# Nanobody mutations against an HTH arsR-type domain-containing protein

Target, an HTH arsR-type domain-containing protein: MADLFKALADSTRRIIMDELALRDGQTLFEICGRLAMIHELAMSRQAVSQHLAVLEDAGLVISRREGRYKLHHLDTAPLREIAERWPQTHTNDQGTNQ

Starting nanobody, numbered sequentially rather than by an antibody scheme: EVQLVESGGGLVQPGGSLRLSCAASGFSSNPYYSIHWVRRAPGKGEELVARLAVLFGYTYYADSVKGRFTISADISKNTAYLQMNSLRVEDTAVYYCARRDFLVIDDNFYRTPLHWGQGTLVTVSS

Structure prediction before any mutation:
């Protein structure tokens, strides 16, 4: 389990996750294009690849070769660990008068 | 040699509609560009009205025009559009289209400067 909080701390990595949530299964080229054209983040392929590696190490991105392309997929299963870390029980407590 | 020419401006009553066009020439035909509609009202600065990232179909609208204006592009005609409905007096301005191309070299995206059109006047008045 790589450092999930460290992976999420960077704003570019959160943007990459947002884009994969909107359209899953993207090549490095597609991710770079969305960062540049939508988010105005002019980053090299190498820099974006390094962000993807951090996300993969945290289990938040899975890459697979599908046909001729390496596609990156969002995996939110590790985020359940964060959601369950501080569970908030719904109380059925009805206010009784005093 | 690149050129953007706006058209479709004019005088319209409140509640009316206009469609602005932005015809591009001298640009490449690839989809790696964004289109911006920017307006300048008398005594006011520039306001980004709408933006379209053509490759991805991404649109942005200023809060002042959301639900009334629609940006679109016809790539085969190298033309972008701004459909303006339910026009108000405060929409009176000179409307400019601007285009930013991205160079794609070895799968890297490189931003170029904006190219601007000459503007088209829209007057909304009773």
């Amino acid at each position: 389990m790589a450092d999930l909080f460290k992976a999420l701390a960077d704003s570019t990595r959160r943007i990459i996750m947002d884009e994969l949530a909107l359209r899953d299964g993207q090549t490095l080229f597609e991710i770079c294009g969305r960062l540049a054209m939508i988010h105005e983040l002019a980053m090299s392929r190498q820099a974006v690849s390094q962000h993807l590696a951090v996300l993969e190490d945290a289990g938040l991105v899975i890459s697979r070769r599908e046909g001729r392309y390496k596609l990156h997929h969002l995996d939110t299963a590790p985020l359940r660990e964060i959601a369950e870390r501080w569970p908030q029980t719904h109380t059925n407590d009805q206010g009784t008068n005093q | 040699e690149v050129q953007l020419v706006e058209s479709g401006g004019g005088l319209v009553q409140p509640g009316g509609s206009l469609r602005l066009s932005c015809a591009a020439s001298g640009f490449s035909s690839n989809p790696y560009y964004s289109i911006h509609w920017v307006r300048r009202a008398p005594g006011k600065g520039e306001e980004l009205v709408a933006r379209l990232a053509v490759l991805f179909g991404y649109t942005y609208y200023a809060d002042s025009v959301k639900g009334r204006f629609t940006i679109s592009a016809d790539i085969s005609k190298n033309t972008a559009y701004l459909q303006m409905n339910s026009l108000r007096v405060e929409d009176t301005a000179v409307y400019y289209c601007a285009r930013r191309d991205f160079l794609v070299i070895d799968d890297n995206f490189y931003r170029t400067p904006l190219h601007w059109g000459q503007g088209t006047l829209v007057t909304v008045s009773s």

All structures and effects on binding are computed predictions, untested by experiment.

## 1. A53G

Does A53G in the binder's CDR2 favour or disfavour binding?

Result: It is predicted to disfavour binding, so the starting design remains the parent, the best design so far. A53 rests against target M37, whereas glycine only grazes M37 and I38. Binder R51 loses its hydrogen bond to the M37 backbone, binder F56 leaves target I38, and binder Y58 gains target E19, L22 and R34. The methyl group may help seat the whole loop.

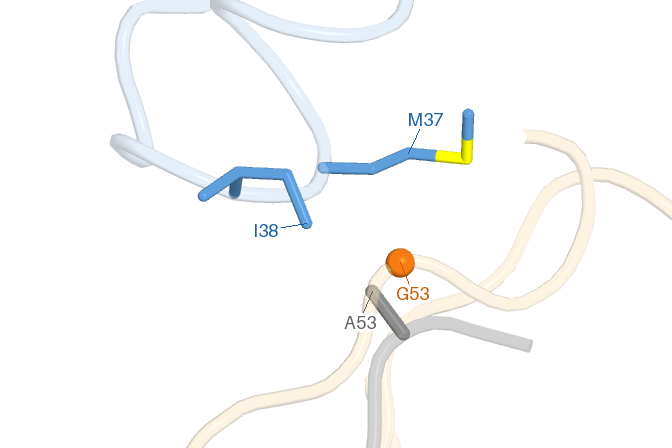
A53G beside target M37 and I38, with the old side chain gray, the new one orange and target residues blue. Each close-up shows one of several predicted models, with close polar atoms joined by dashes; the text goes by what most predictions agree on, which may be fewer bonds.

## 2. D106Q

What happens to binding in the CDR3 variant D106Q?

Result: Predicted binding stays put, and the parent is retained. D106 hydrogen-bonds through its backbone to target R45, which glutamine hardly contacts. That bond appears dispensable.

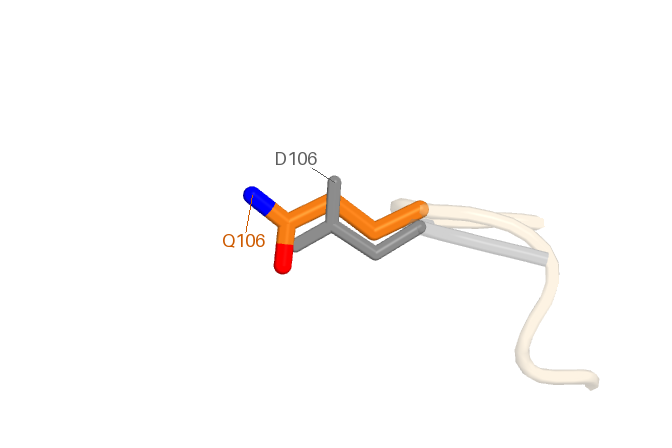
D106Q, with no target residue near enough to draw.

## 3. Y33N

What consequence does Y33N in CDR1 have for binding?

Result: Essentially none is predicted, and the parent stands. Both side chains only brush target M37, suggesting that the ring contributes little. Binder A53 also loses its packing against M37, without evident cost.

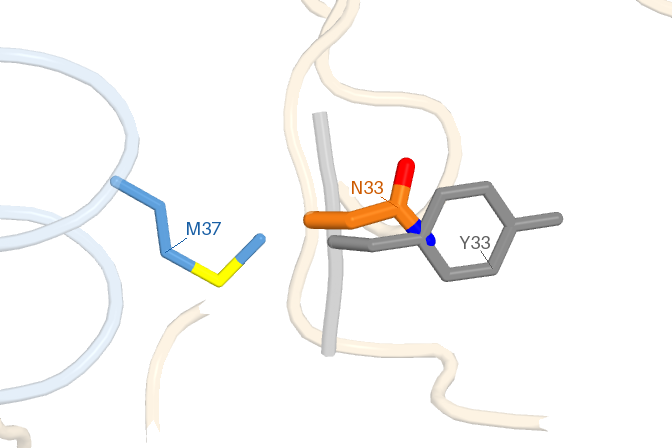
Y33N beside target M37.

## 4. F56E

What happens to binding when the binder carries F56E in CDR2?

Result: Modelled binding stays about level, so F56 is kept. Its ring lies against target G33, R34, M37 and I38. Glutamate retains the last two contacts and forms a salt bridge with R34, which may offset the lost aromatic packing.

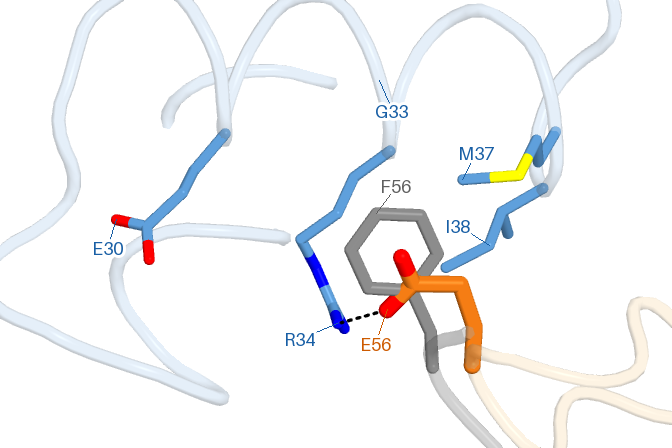
F56E with target E30, G33, R34, M37 and I38.

## 5. P31V

How would you characterise the impact of P31V in CDR1 on the bound state?

Result: Its predicted stability is essentially unaltered, and the parent stays. Proline and valine both skim target M37, probably too lightly to matter.

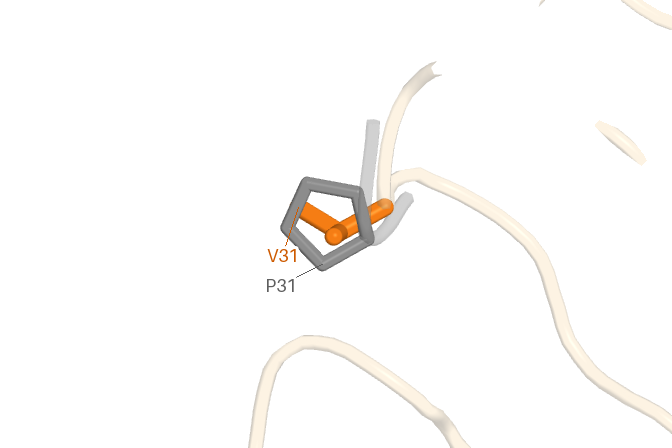
P31V, with no target residue within drawing range.

## 6. F109R

Does F109R in CDR3 favour or disfavour binding?

Result: It strongly disfavours predicted binding and is dropped. F109 covers target F29, C32, G33 and A36, a largely nonpolar helical face. With arginine, the binder cannot be placed reliably, so its new contacts are unknown. A charged group is probably a poor substitute for the ring on this surface.

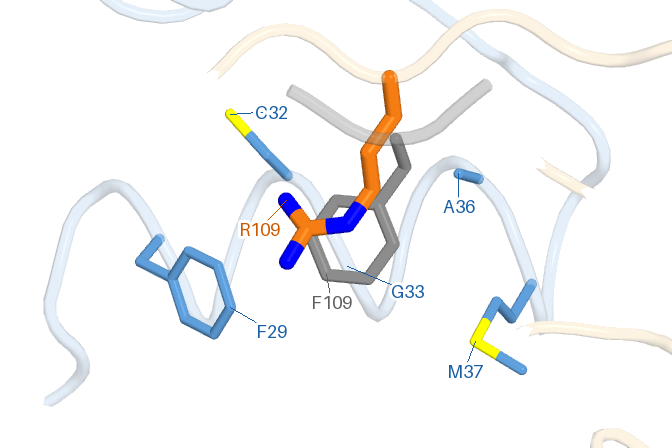
F109R with target F29, C32, G33, A36 and M37.

## 7. D106G

What happens to binding in the CDR3 variant D106G?

Result: Predicted binding goes up, and D106G joins the parent. The backbone hydrogen bond to target R45 disappears and glycine scarcely reaches target F29, but neighbouring binder D107 gains contact with target L28. Since glutamine also removes the charge, without benefit in step 2, glycine's backbone freedom is the likelier explanation: it may let the loop settle more comfortably.

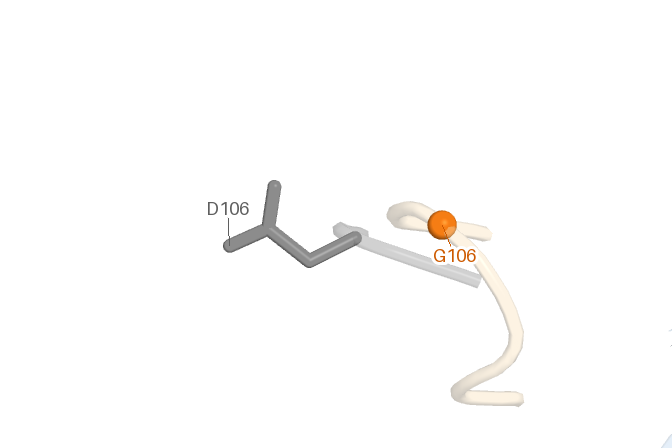
D106G, with no target residue close enough to show.

## 8. Y58M

What consequence does Y58M in CDR2 have for binding?

Result: Binding is predicted to become much weaker, so Y58 stays. Tyrosine contacts target I38, while methionine reaches both I38 and R34. Binder R51 and Y60 gain packing against I38, and binder R100 against target E40. However, target M37 loses its hydrogen bond from binder R51 and its contact with binder L55, and binder F56 leaves I38. The tyrosine may support an arrangement that the added contacts cannot replace.

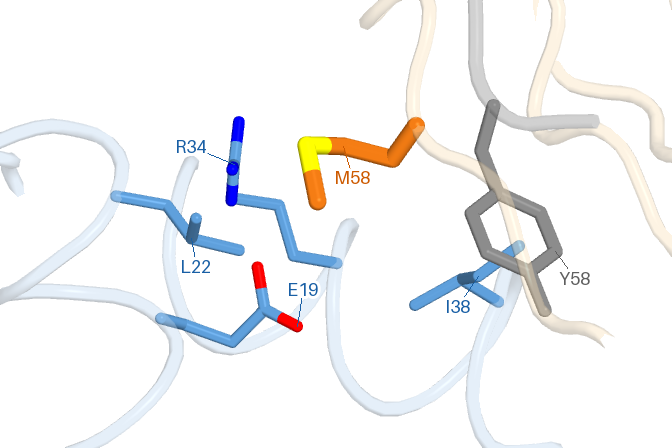
Y58M with target E19, L22, R34 and I38.

## 9. S34N

What happens to binding when the binder carries S34N in CDR1?

Result: Binding is expected to improve, and S34N is carried forward with D106G. Serine makes no consistent target contact, whereas asparagine hydrogen-bonds to the backbone of target M37. The longer side chain apparently spans a gap that serine cannot.

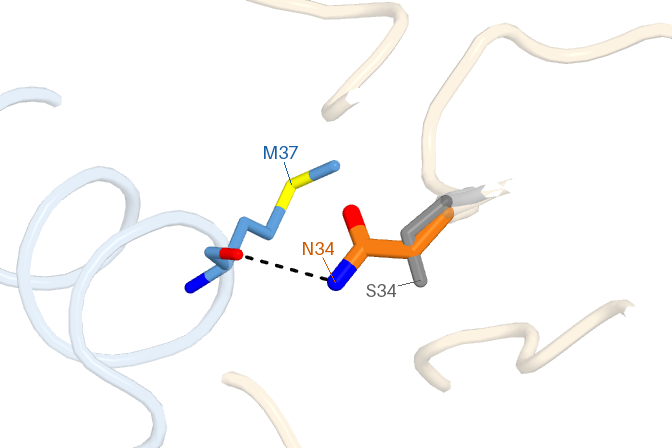
S34N beside target M37.

## 10. R111P

How would you characterise the impact of R111P in CDR3 on the bound state?

Result: The modelled bound state is stabilised, and the parent now carries S34N, D106G and R111P. Arginine hydrogen-bonds to the target E40 backbone in the starting design, but by this step only grazes E40 and A42. Proline sits against A42, in a target loop, and its ring may also stiffen CDR3 in a useful shape.

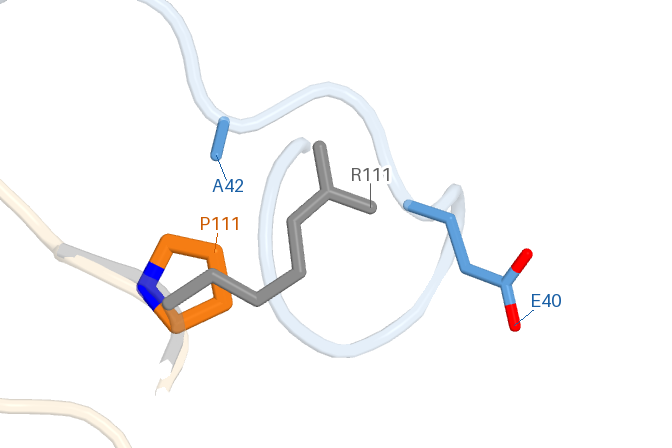
R111P with target E40 and A42.

## 11. P31V

Does P31V favour or disfavour binding in the current parent?

Result: It is predicted to do neither, as in step 5, and is left out. Either residue remains at the fringe of target M37. Binder F56 gains contact with target I38, to no clear advantage.

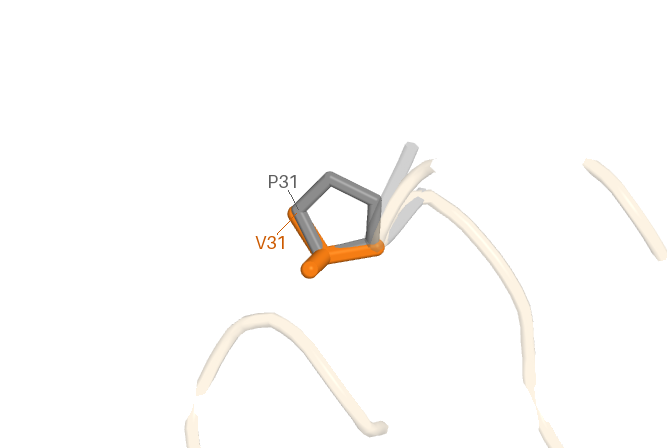
P31V, with no target residue near enough to draw.

## 12. F102Y

What happens to binding in the CDR3 variant F102Y?

Result: Computed binding stays put, and F102 is retained. Both rings lie against target A36 and M37. Tyrosine adds a hydrogen bond to the A36 backbone, and binder F56 picks up target I38. The new bond may only repay the cost of stripping water from the hydroxyl.

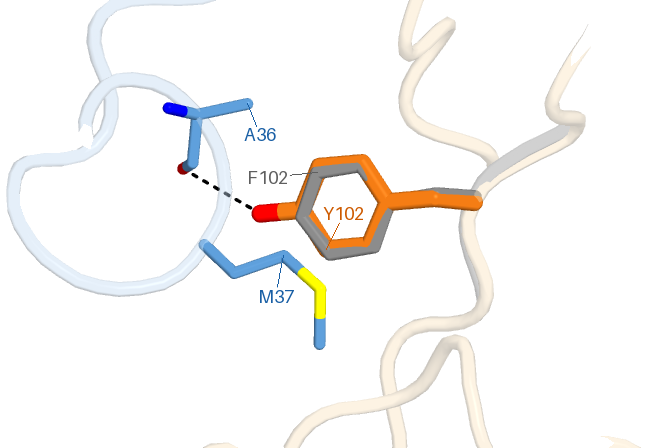
F102Y with target A36 and M37.

## 13. P31R

What consequence does P31R in CDR1 have for binding?

Result: Predicted binding is about unchanged, so the parent stands. Arginine, like proline, hardly meets target M37, although binder F56 gains target I38. Tolerance of both valine and arginine suggests that this position lies outside the working interface.

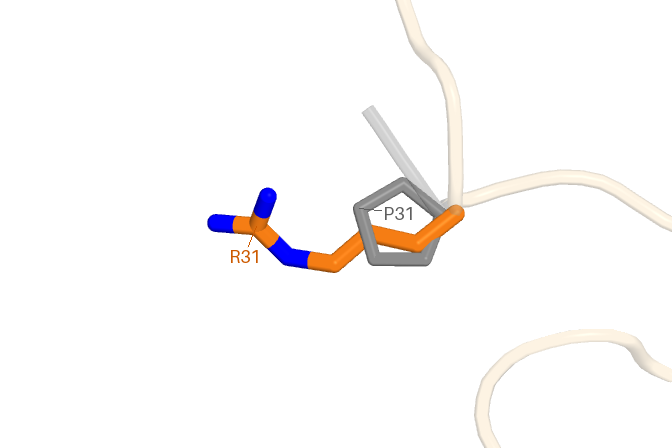
P31R, with no target residue within drawing range.

## 14. N34Q

What happens to binding when the binder carries N34Q in CDR1?

Result: Binding is predicted to deteriorate, and N34 stays. Asparagine both nestles against target M37 and hydrogen-bonds to its backbone. Glutamine keeps only the bond, while binder F56 gains target I38. The extra methylene probably spoils a close fit.

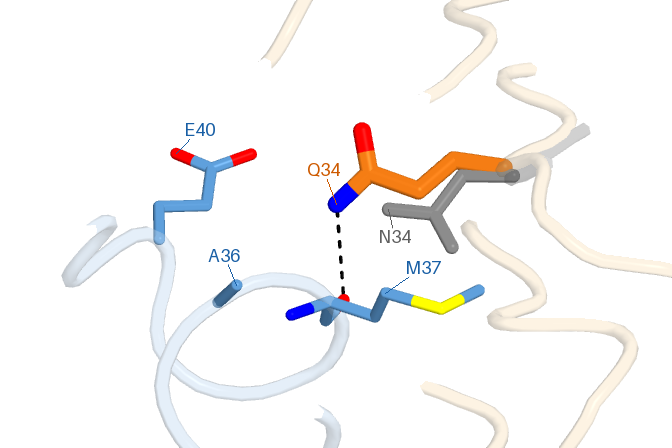
N34Q with target A36, M37 and E40.

## 15. L55F

How would you characterise the impact of L55F in CDR2 on the bound state?

Result: Its computed stability is much the same, and L55 is kept. Phenylalanine preserves leucine's contact with target M37 and adds target F29, which binder Y32 now also meets. There seems to be room for a ring, but little reward.

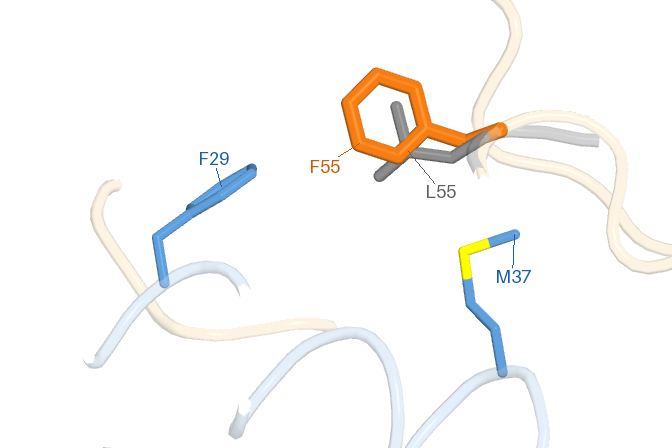
L55F with target F29 and M37.

## 16. N34I

Does N34I in CDR1 favour or disfavour binding?

Result: It disfavours predicted binding and is dropped. Isoleucine keeps the packing against target M37, but its side chain cannot make the hydrogen bond. Together with step 14, this suggests that asparagine's advantage lies in supplying both.

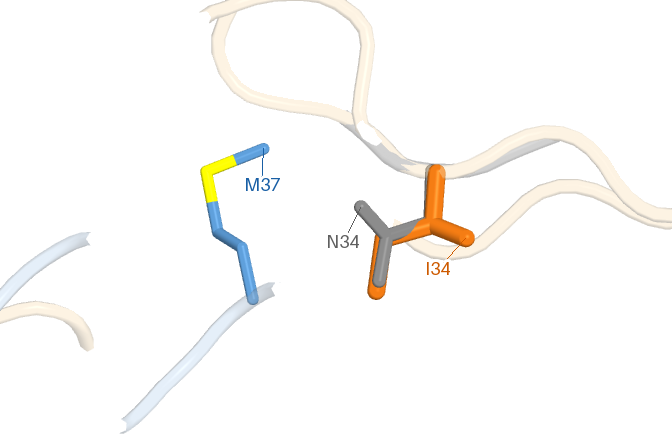
N34I beside target M37.

## 17. D107W

What happens to binding in the CDR3 variant D107W?

Result: Modelled binding goes down, so D107 remains. Aspartate contacts target F29 and R45, forming a salt bridge with the latter. Tryptophan touches both and adds target L28, but that apparently fails to make up for the lost charge pair.

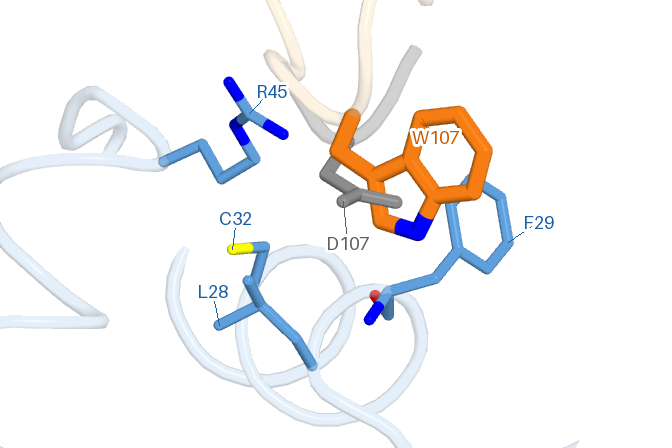
D107W with target L28, F29, C32 and R45.

## 18. F102A

What consequence does F102A in CDR3 have for binding?

Result: Binding is predicted to become much weaker, and the parent is retained. Alanine still meets target M37 but loses A36. Binder L55 also leaves M37, while binder F56 gains target I38. Since tyrosine is tolerated here, a ring's bulk is probably needed to fill the space.

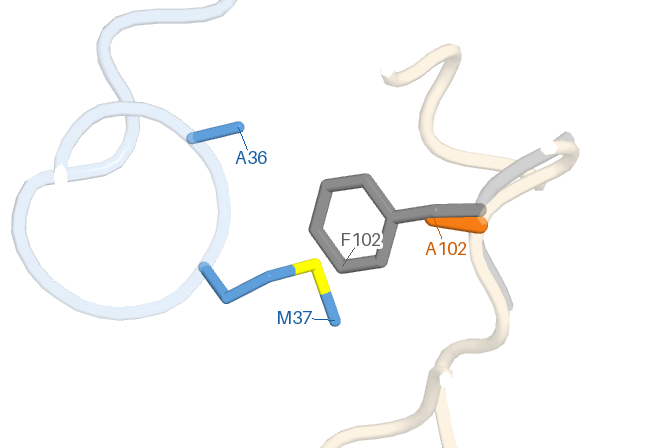
F102A with target A36 and M37.

## The resulting design

The best design carries the mutations S34N, D106G and R111P. Its predicted binding is far better than the starting nanobody's, and its interface is modelled with confidence.

Final sequence: EVQLVESGGGLVQPGGSLRLSCAASGFSSNPYYNIHWVRRAPGKGEELVARLAVLFGYTYYADSVKGRFTISADISKNTAYLQMNSLRVEDTAVYYCARRDFLVIGDNFYPTPLHWGQGTLVTVSS

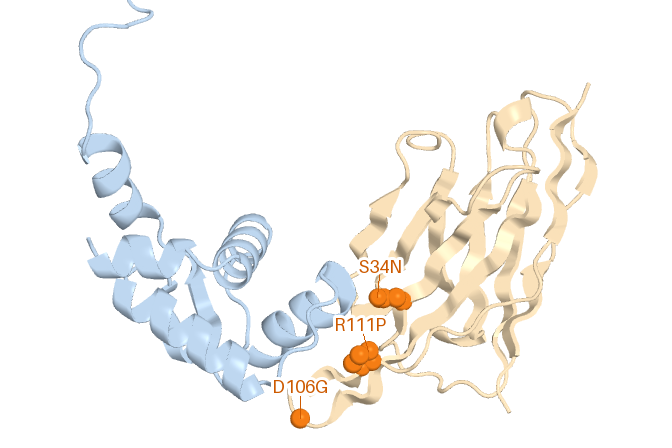
The final complex, with the target pale blue, the binder pale orange and side chains that differ from the start as orange spheres.

## What this target wants from a binder

The predictions favour aromatic cover for the target's helical surface from F29 to I38. Binder F109 spans target F29, C32, G33, A36 and M37, phenylalanine or tyrosine at binder position 102 covers A36 and M37, and binder Y58 meets I38. Binder A53 contributes a methyl group against M37.

They also favour well-placed polar groups. Binder N34 hydrogen-bonds to the backbone of target M37, and binder D107 pairs with target R45. Binder R51 and N108 bond to the target backbone too, and binder V104 contacts target F29, though no mutation tests their importance. In CDR3, glycine at 106 and proline at 111 are preferred, possibly for the loop shape they allow.

The substitutions tried at binder positions 31, 33, 55 and 56 make little predicted difference. The predictions argue most strongly against arginine at 109, alanine at 102 and methionine at 58, and also against glycine at 53, tryptophan at 107, and glutamine or isoleucine at 34. Extra contacts alone are a poor guide, especially when they come at the expense of an aromatic ring or a well-placed polar interaction.